Engineer: A phenylalanine sticks out from a helix on this target, with leucines and an isoleucine beside it. The protein is a PBP domain-containing protein from a Pseudomonadota bacterium, possibly just one domain of it.

The target sequence: MILSKHLSLFFLLLTLLSNRVEAADFVVVVNKENPIESLYKSEVKNIFLGKKIFWSDGHGIDVLLQTDGDVHRGFVLEILSKSPRQLSIYWLQELFSGKAMLPKEYPDDQSVKNEVAANPAAIGYIDILQLDDTVRGIQLK

The starting minibinder, our first template: MDIFKEFIREFNEQDPETQERERKRYRELYKEEFGREPDSDNEDIDEEDLRKVVKKVIEERKKDAKQ

Co-folded model of the target and the binder:
Amino acid sequence: MILSKHLSLFFLLLTLLSNRVEAADFVVVVNKENPIESLYKSEVKNIFLGKKIFWSDGHGIDVLLQTDGDVHRGFVLEILSKSPRQLSIYWLQELFSGKAMLPKEYPDDQSVKNEVAANPAAIGYIDILQLDDTVRGIQLK
Amino acid sequence: MDIFKEFIREFNEQDPETQERERKRYRELYKEEFGREPDSDNEDIDEEDLRKVVKKVIEERKKDAKQ
């Protein structure tokens, strides 16, 4: 009896460890019509800093930021190596140095999913626990 | 909400003519403070000094709105 309960907990812990290695706090998402299944972290960084502005088919990339929150802070720190404030400074300087495009900001995961699902050119990030079949999650390599 | 993010949000809500005036004014004040043009790749910028520039633009925006 006691051994079987510990064995079940042990298997649950092993499953959590496997998922933890592949699961981040966030997932990068694109439209389901976008054929991309994976991106390098450096490519995502360049996209979200406006240094890569076209998909490989020549269409413009529509970058979606979140306004605030734990997912936003986690993404910006892990992928962009910036605090949210440092990112604001980056875009302030991009805006006022003559760059015309600013990413749109969205208040939550659902609004990001809604825009990504409706926009073939969009890329965003959401809580991995909020991923569903309305968008495509990108594997970071 | 930090001052930089709020400044950007309010800038985006302005008409294109006002945006262009503010962009030019920001570059002038930035050059006065730092001796060079704005460069987003410059990670050495002192945040407090940049806050001075932003505050000056915000104050001018408020003064213009009261006219």

How do they meet?

Analyst: Every structure and outcome here is a model's prediction, and none comes from experiment. The binder's Phe4, Phe7, Ile8, Phe11, Tyr26 and Leu50 cover a hydrophobic patch formed by the target's Ile89, Trp91, Leu92, Leu95 and that phenylalanine, Phe96. Polar contacts surround it.

Engineer: Suppose someone swaps in D39H. Is that an upgrade for binding?

Analyst: No, more of a wash in the prediction. In a binder loop, Asp39 only grazes the target's Gln93. His39 forms a backbone hydrogen bond to it, but that brings no clear benefit, so the template stays.

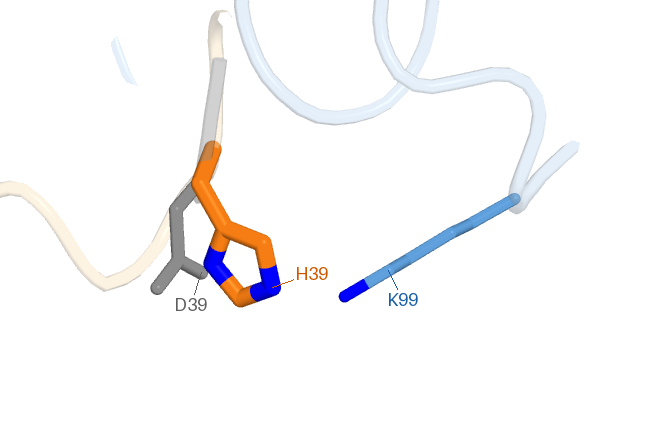
D39H near the target's Lys99, with the old side chain gray, the new one orange and target residues blue. Here and below, any dashes link polar atoms that lie close in one sampled model; the text follows the consensus of the predictions, so the two can differ.

Engineer: Is the D2Y variant going to bind the target worse?

Analyst: Yes, it is predicted to. Asp2, just ahead of the binder's first helix, brushes the target's Arg85 and Ser88, while Tyr2 finds no steady contact. The binder's Ile8 also leaves Ser88, and its Arg23 loses a hydrogen bond to the target's Leu95 backbone. A small acid probably suits this positive edge better than a bulky ring.

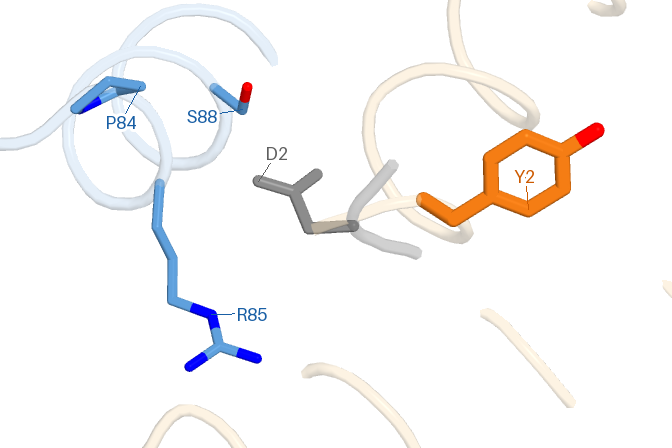
D2Y with the target's Pro84, Arg85 and Ser88.

Engineer: Choose one label for L50V: beneficial, detrimental or neutral.

Analyst: Neutral, as modelled. In the binder's third helix, valine keeps leucine's contacts with the target's Ile89 and Leu92 and adds Gln93. The binder's Ile45 joins in against Ile89, Tyr90 and Gln93, while its Ile8 and Ser40 each lose a partner. The changes seem to cancel, and leucine stays.

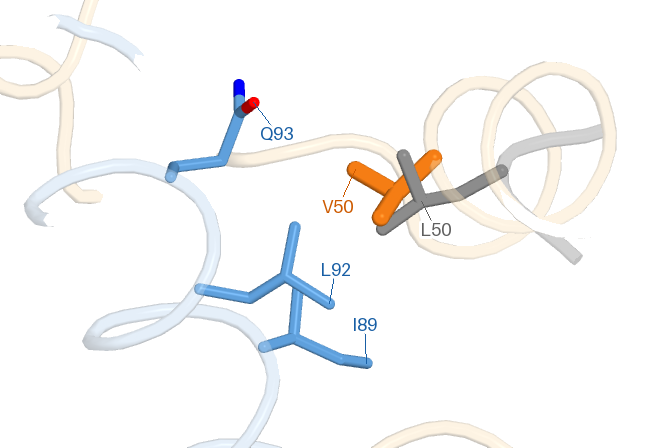
L50V with the target's Ile89, Leu92 and Gln93.

Engineer: Does D49A leave the target bound more firmly than the template does?

Analyst: Yes, more firmly by prediction, and it becomes the template. Neither residue has a steady target contact, so the contacts don't explain it. Alanine may stabilize the third helix, which it suits better than aspartate, or ease repulsion in an acidic stretch of the binder.

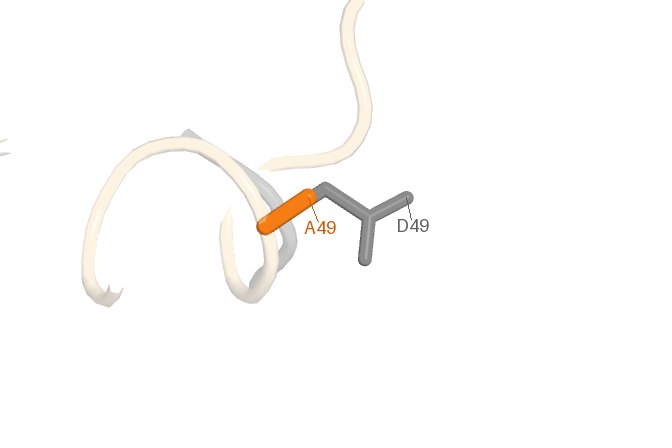
D49A, with no target residue close enough to draw.

Engineer: If E28K goes in, what happens to binding?

Analyst: Predicted binding stays put. This position in the binder's second helix holds no steady contact with either charge, which probably explains the indifference. Glu28 stays.

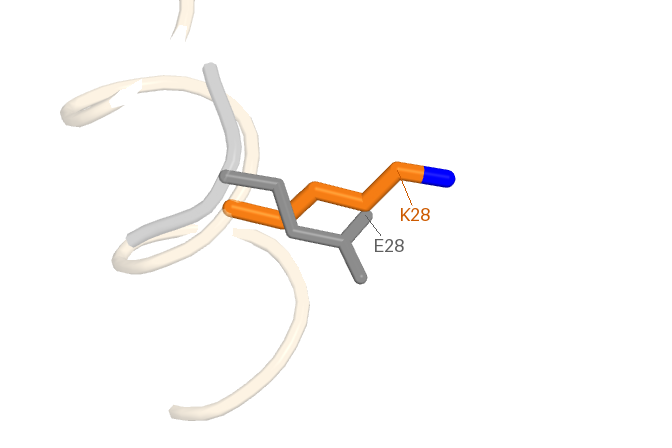
E28K, with no target residue within drawing range.

Engineer: Would swapping in F4W be an upgrade?

Analyst: No, a predicted downgrade. Phe4, in the binder's first helix, lies against the target's Arg85, Ser88, Ile89 and Leu92. Tryptophan drops Arg85, the binder's Asp2 loses a hydrogen bond to Ser88, and its Leu50 comes off Ile89. The larger ring seems to crowd its neighbors.

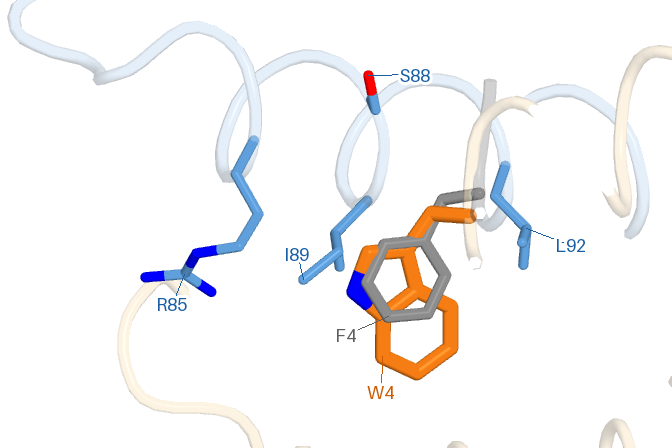
F4W with the target's Arg85, Ser88, Ile89 and Leu92.

Engineer: Is the R51E variant going to bind worse?

Analyst: No, the model has it binding better. Arg51, in the binder's third helix, puts a positive charge beside the target's Arg85. Glutamate turns that likely repulsion into a salt bridge. The template now carries D49A and R51E.

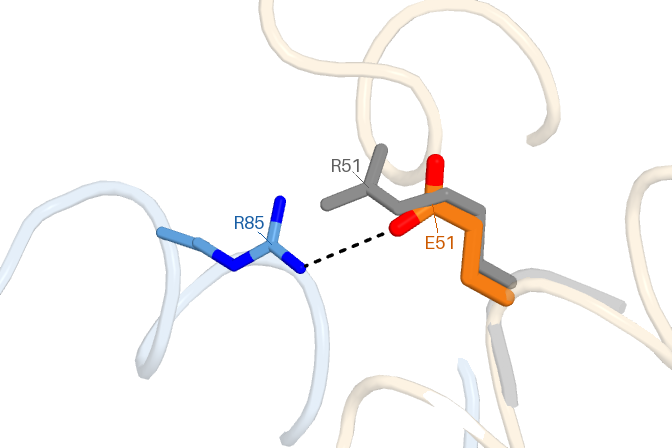
R51E with the target's Arg85.

Engineer: Which label fits S40P: beneficial, detrimental or neutral?

Analyst: Neutral, the prediction says. The binder's loop residue Ser40 nestles against the target's Tyr90, Gln93 and Glu94, and hydrogen-bonds to Glu94. Proline gives up the bond but keeps the packing, suggesting that fit matters more than the hydroxyl. Serine stays.

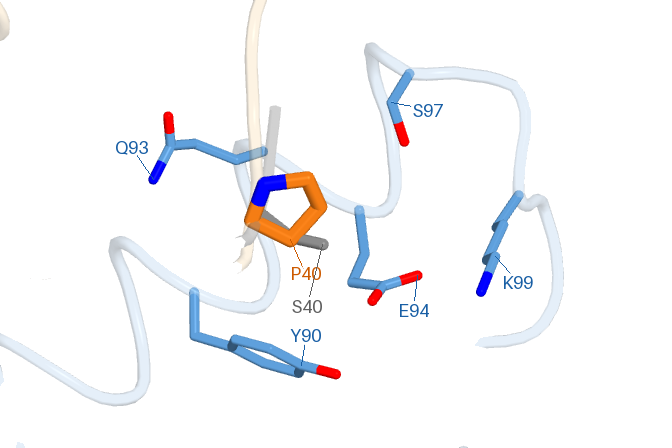
S40P with the target's Tyr90, Gln93, Glu94, Ser97 and Lys99.

Engineer: Does E17K hold the target more firmly than the template does?

Analyst: No, about as firmly in the model. Neither glutamate nor lysine engages the target from this spot in the binder's second helix, so the edit is left out.

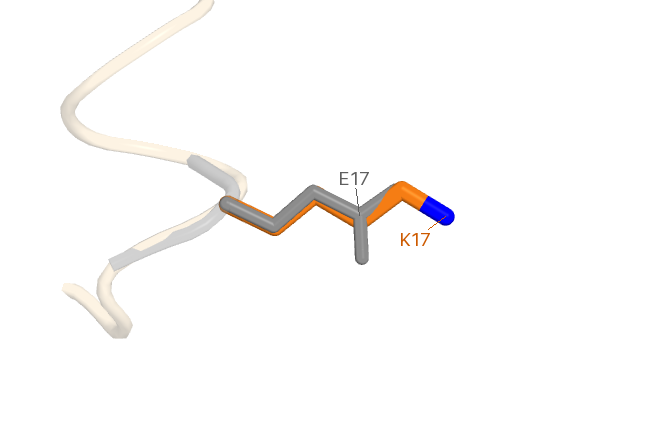
E17K, with no target residue near enough to show.

Engineer: What happens to binding with Y26R?

Analyst: It is expected to stay put. From the binder's second helix, Tyr26 rests on the target's Leu92 and Phe96. Arginine rests on Leu95 and Phe96, its long hydrocarbon stem perhaps standing in for the ring. First-helix contacts reshuffle too, with the binder's Phe7 moving from Phe96 to Leu95. Tyrosine stays.

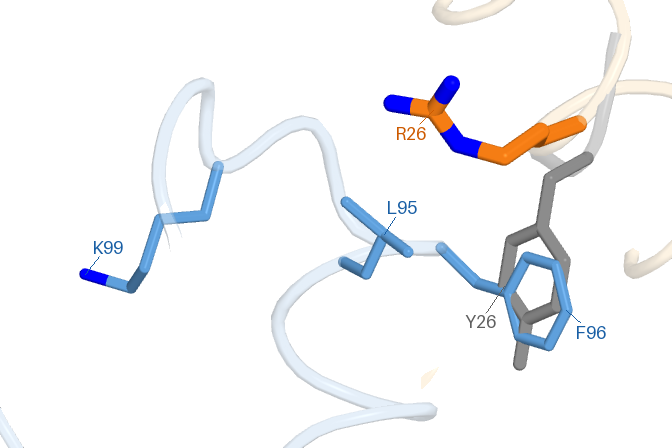
Y26R, with the old binder laid onto the new pose, beside the target's Leu95, Phe96 and Lys99.

Engineer: Suppose someone swaps in Y30F. An upgrade?

Analyst: No, a predicted wash. Tyr30, also in the second helix, hydrogen-bonds to the target's Gln93. Phenylalanine lacks the hydroxyl and makes no steady contact, but the binder's Asn42 picks up a backbone hydrogen bond to Gln93, which may compensate. The template is unchanged.

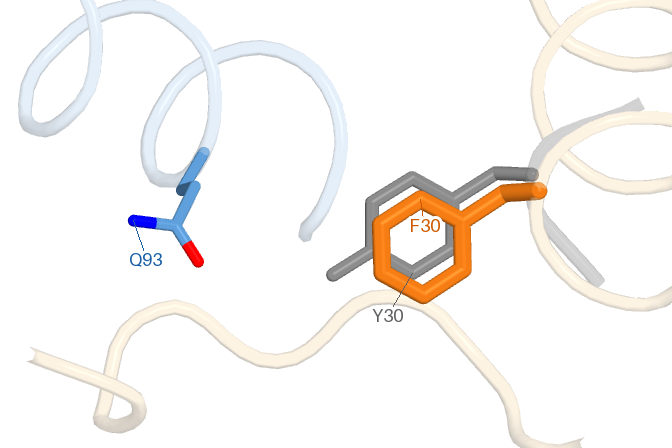
Y30F with the target's Gln93.

Engineer: Is N12P going to bind worse?

Analyst: Yes, worse by prediction. Asn12, in the binder's first helix, only skims the target's Leu102, and proline has no steady contact. The pose shifts: despite some new contacts, the binder's Ile8 leaves the target's Trp91, and its Asp2 and Phe4 leave Ser88. Proline cannot donate a backbone hydrogen bond, so it probably distorts this interface helix.

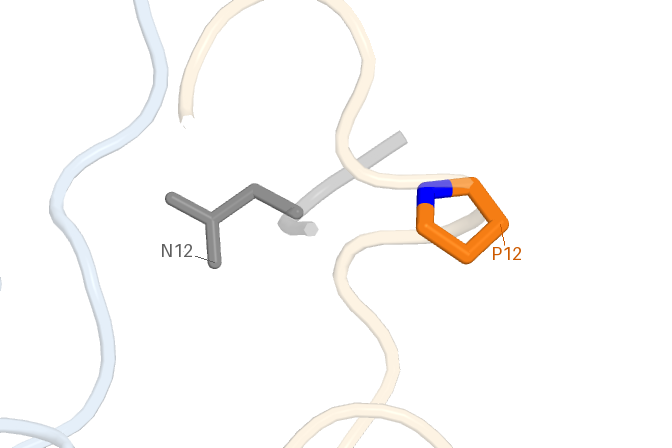
N12P, with the old binder laid onto the new pose and no target residue close enough to draw.

Engineer: Choose a label for E51D: beneficial, detrimental or neutral.

Analyst: Detrimental, as computed. The binder's Glu51 forms a salt bridge with the target's Arg85, whereas aspartate has no steady contact. It has the same charge but is one carbon shorter, apparently too short to reach. Glutamate stays.

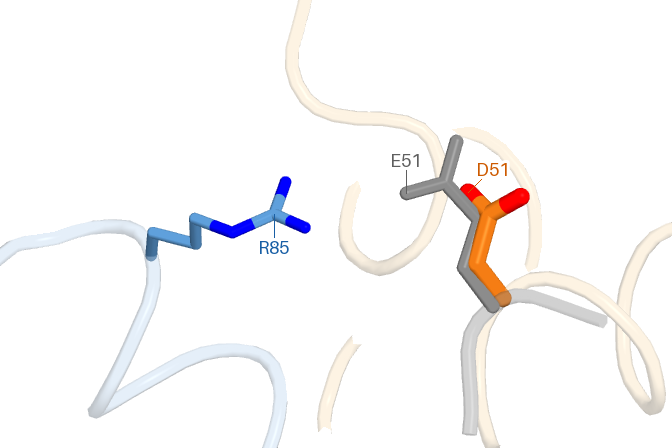
E51D with the target's Arg85.

Engineer: Does I8M leave the target bound more firmly?

Analyst: No, just as firmly in the prediction. The binder's Ile8 sits on the target's Trp91, Leu92 and Leu95, and methionine extends to Ser88 and Leu102 as well. Its greater flexibility may offset the wider coverage. Isoleucine stays.

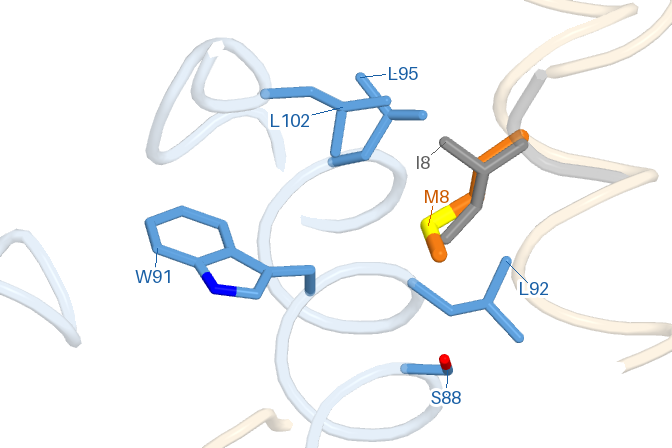
I8M with the target's Ser88, Trp91, Leu92, Leu95 and Leu102.

Engineer: If S40M goes in, what happens to binding?

Analyst: Predicted binding decreases. Serine's close packing and hydrogen bond give way to glancing contacts with the target's Gln93, Glu94 and Lys99, and the binder's Tyr30 loses its bond to Gln93. Since proline is tolerated without a hydroxyl, methionine's length is the likelier problem. Serine stays.

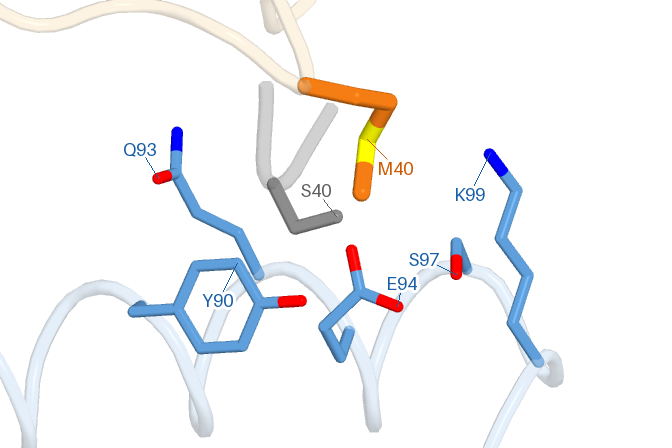
S40M with the target's Tyr90, Gln93, Glu94, Ser97 and Lys99.

Engineer: Would swapping in Y30H be an upgrade?

Analyst: Yes, a predicted upgrade, and it joins the template. Histidine keeps the hydrogen bond to the target's Gln93, while the binder's Tyr26 gains one to that residue and its Pro38 packs against it. Phenylalanine brings no gain here, so a smaller ring that is also polar may be what lets these neighbors close in.

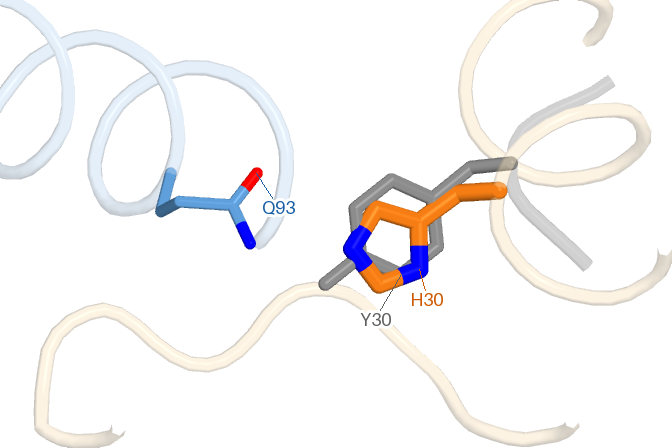
Y30H with the target's Gln93.

Engineer: Which design comes out best overall?

Analyst: The one with Y30H, D49A and R51E, which is predicted to bind far better than the start, with a confidently modelled interface.

Its sequence: MDIFKEFIREFNEQDPETQERERKRYRELHKEEFGREPDSDNEDIDEEALEKVVKKVIEERKKDAKQ

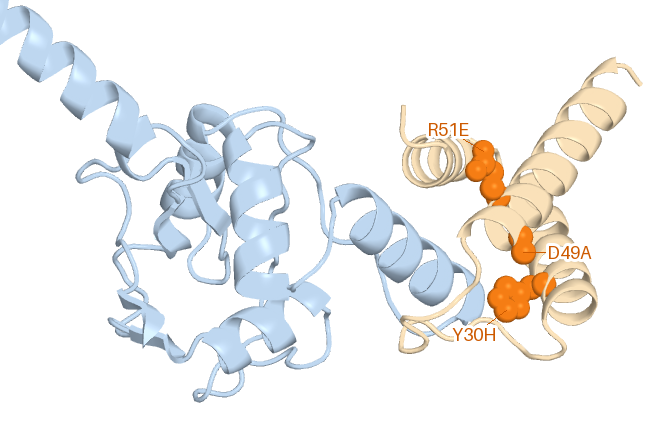
The whole final complex, with the target pale blue, the binder pale orange and the side chains that differ from the start as orange spheres.

Engineer: So what does this target want from a binder?

Analyst: The predictions favor hydrophobic cover for the target's patch from Ile89 to Phe96, supplied by the binder's Phe4, Phe7, Ile8, Phe11, Tyr26 and Leu50. Positions 8, 26 and 50 allow some variation. The binder's Arg23 and Arg27 hydrogen-bond to the backbone of the target's Leu95 and Phe96, though no edit probes them.

Around the rim, they favor acids near the target's Arg85: the binder's Asp2, Glu47 and a full-length glutamate at 51. The binder's Asp41, Glu43 and Lys5 pair with the target's Lys51, Lys82 and Glu105, respectively. They also favor histidine at binder position 30 facing the target's Gln93, a compact residue at 40, and alanine at 49, away from the interface.

They argue against extra bulk at binder positions 2, 4 and 40, proline at 12, and a positive or too-short side chain at 51.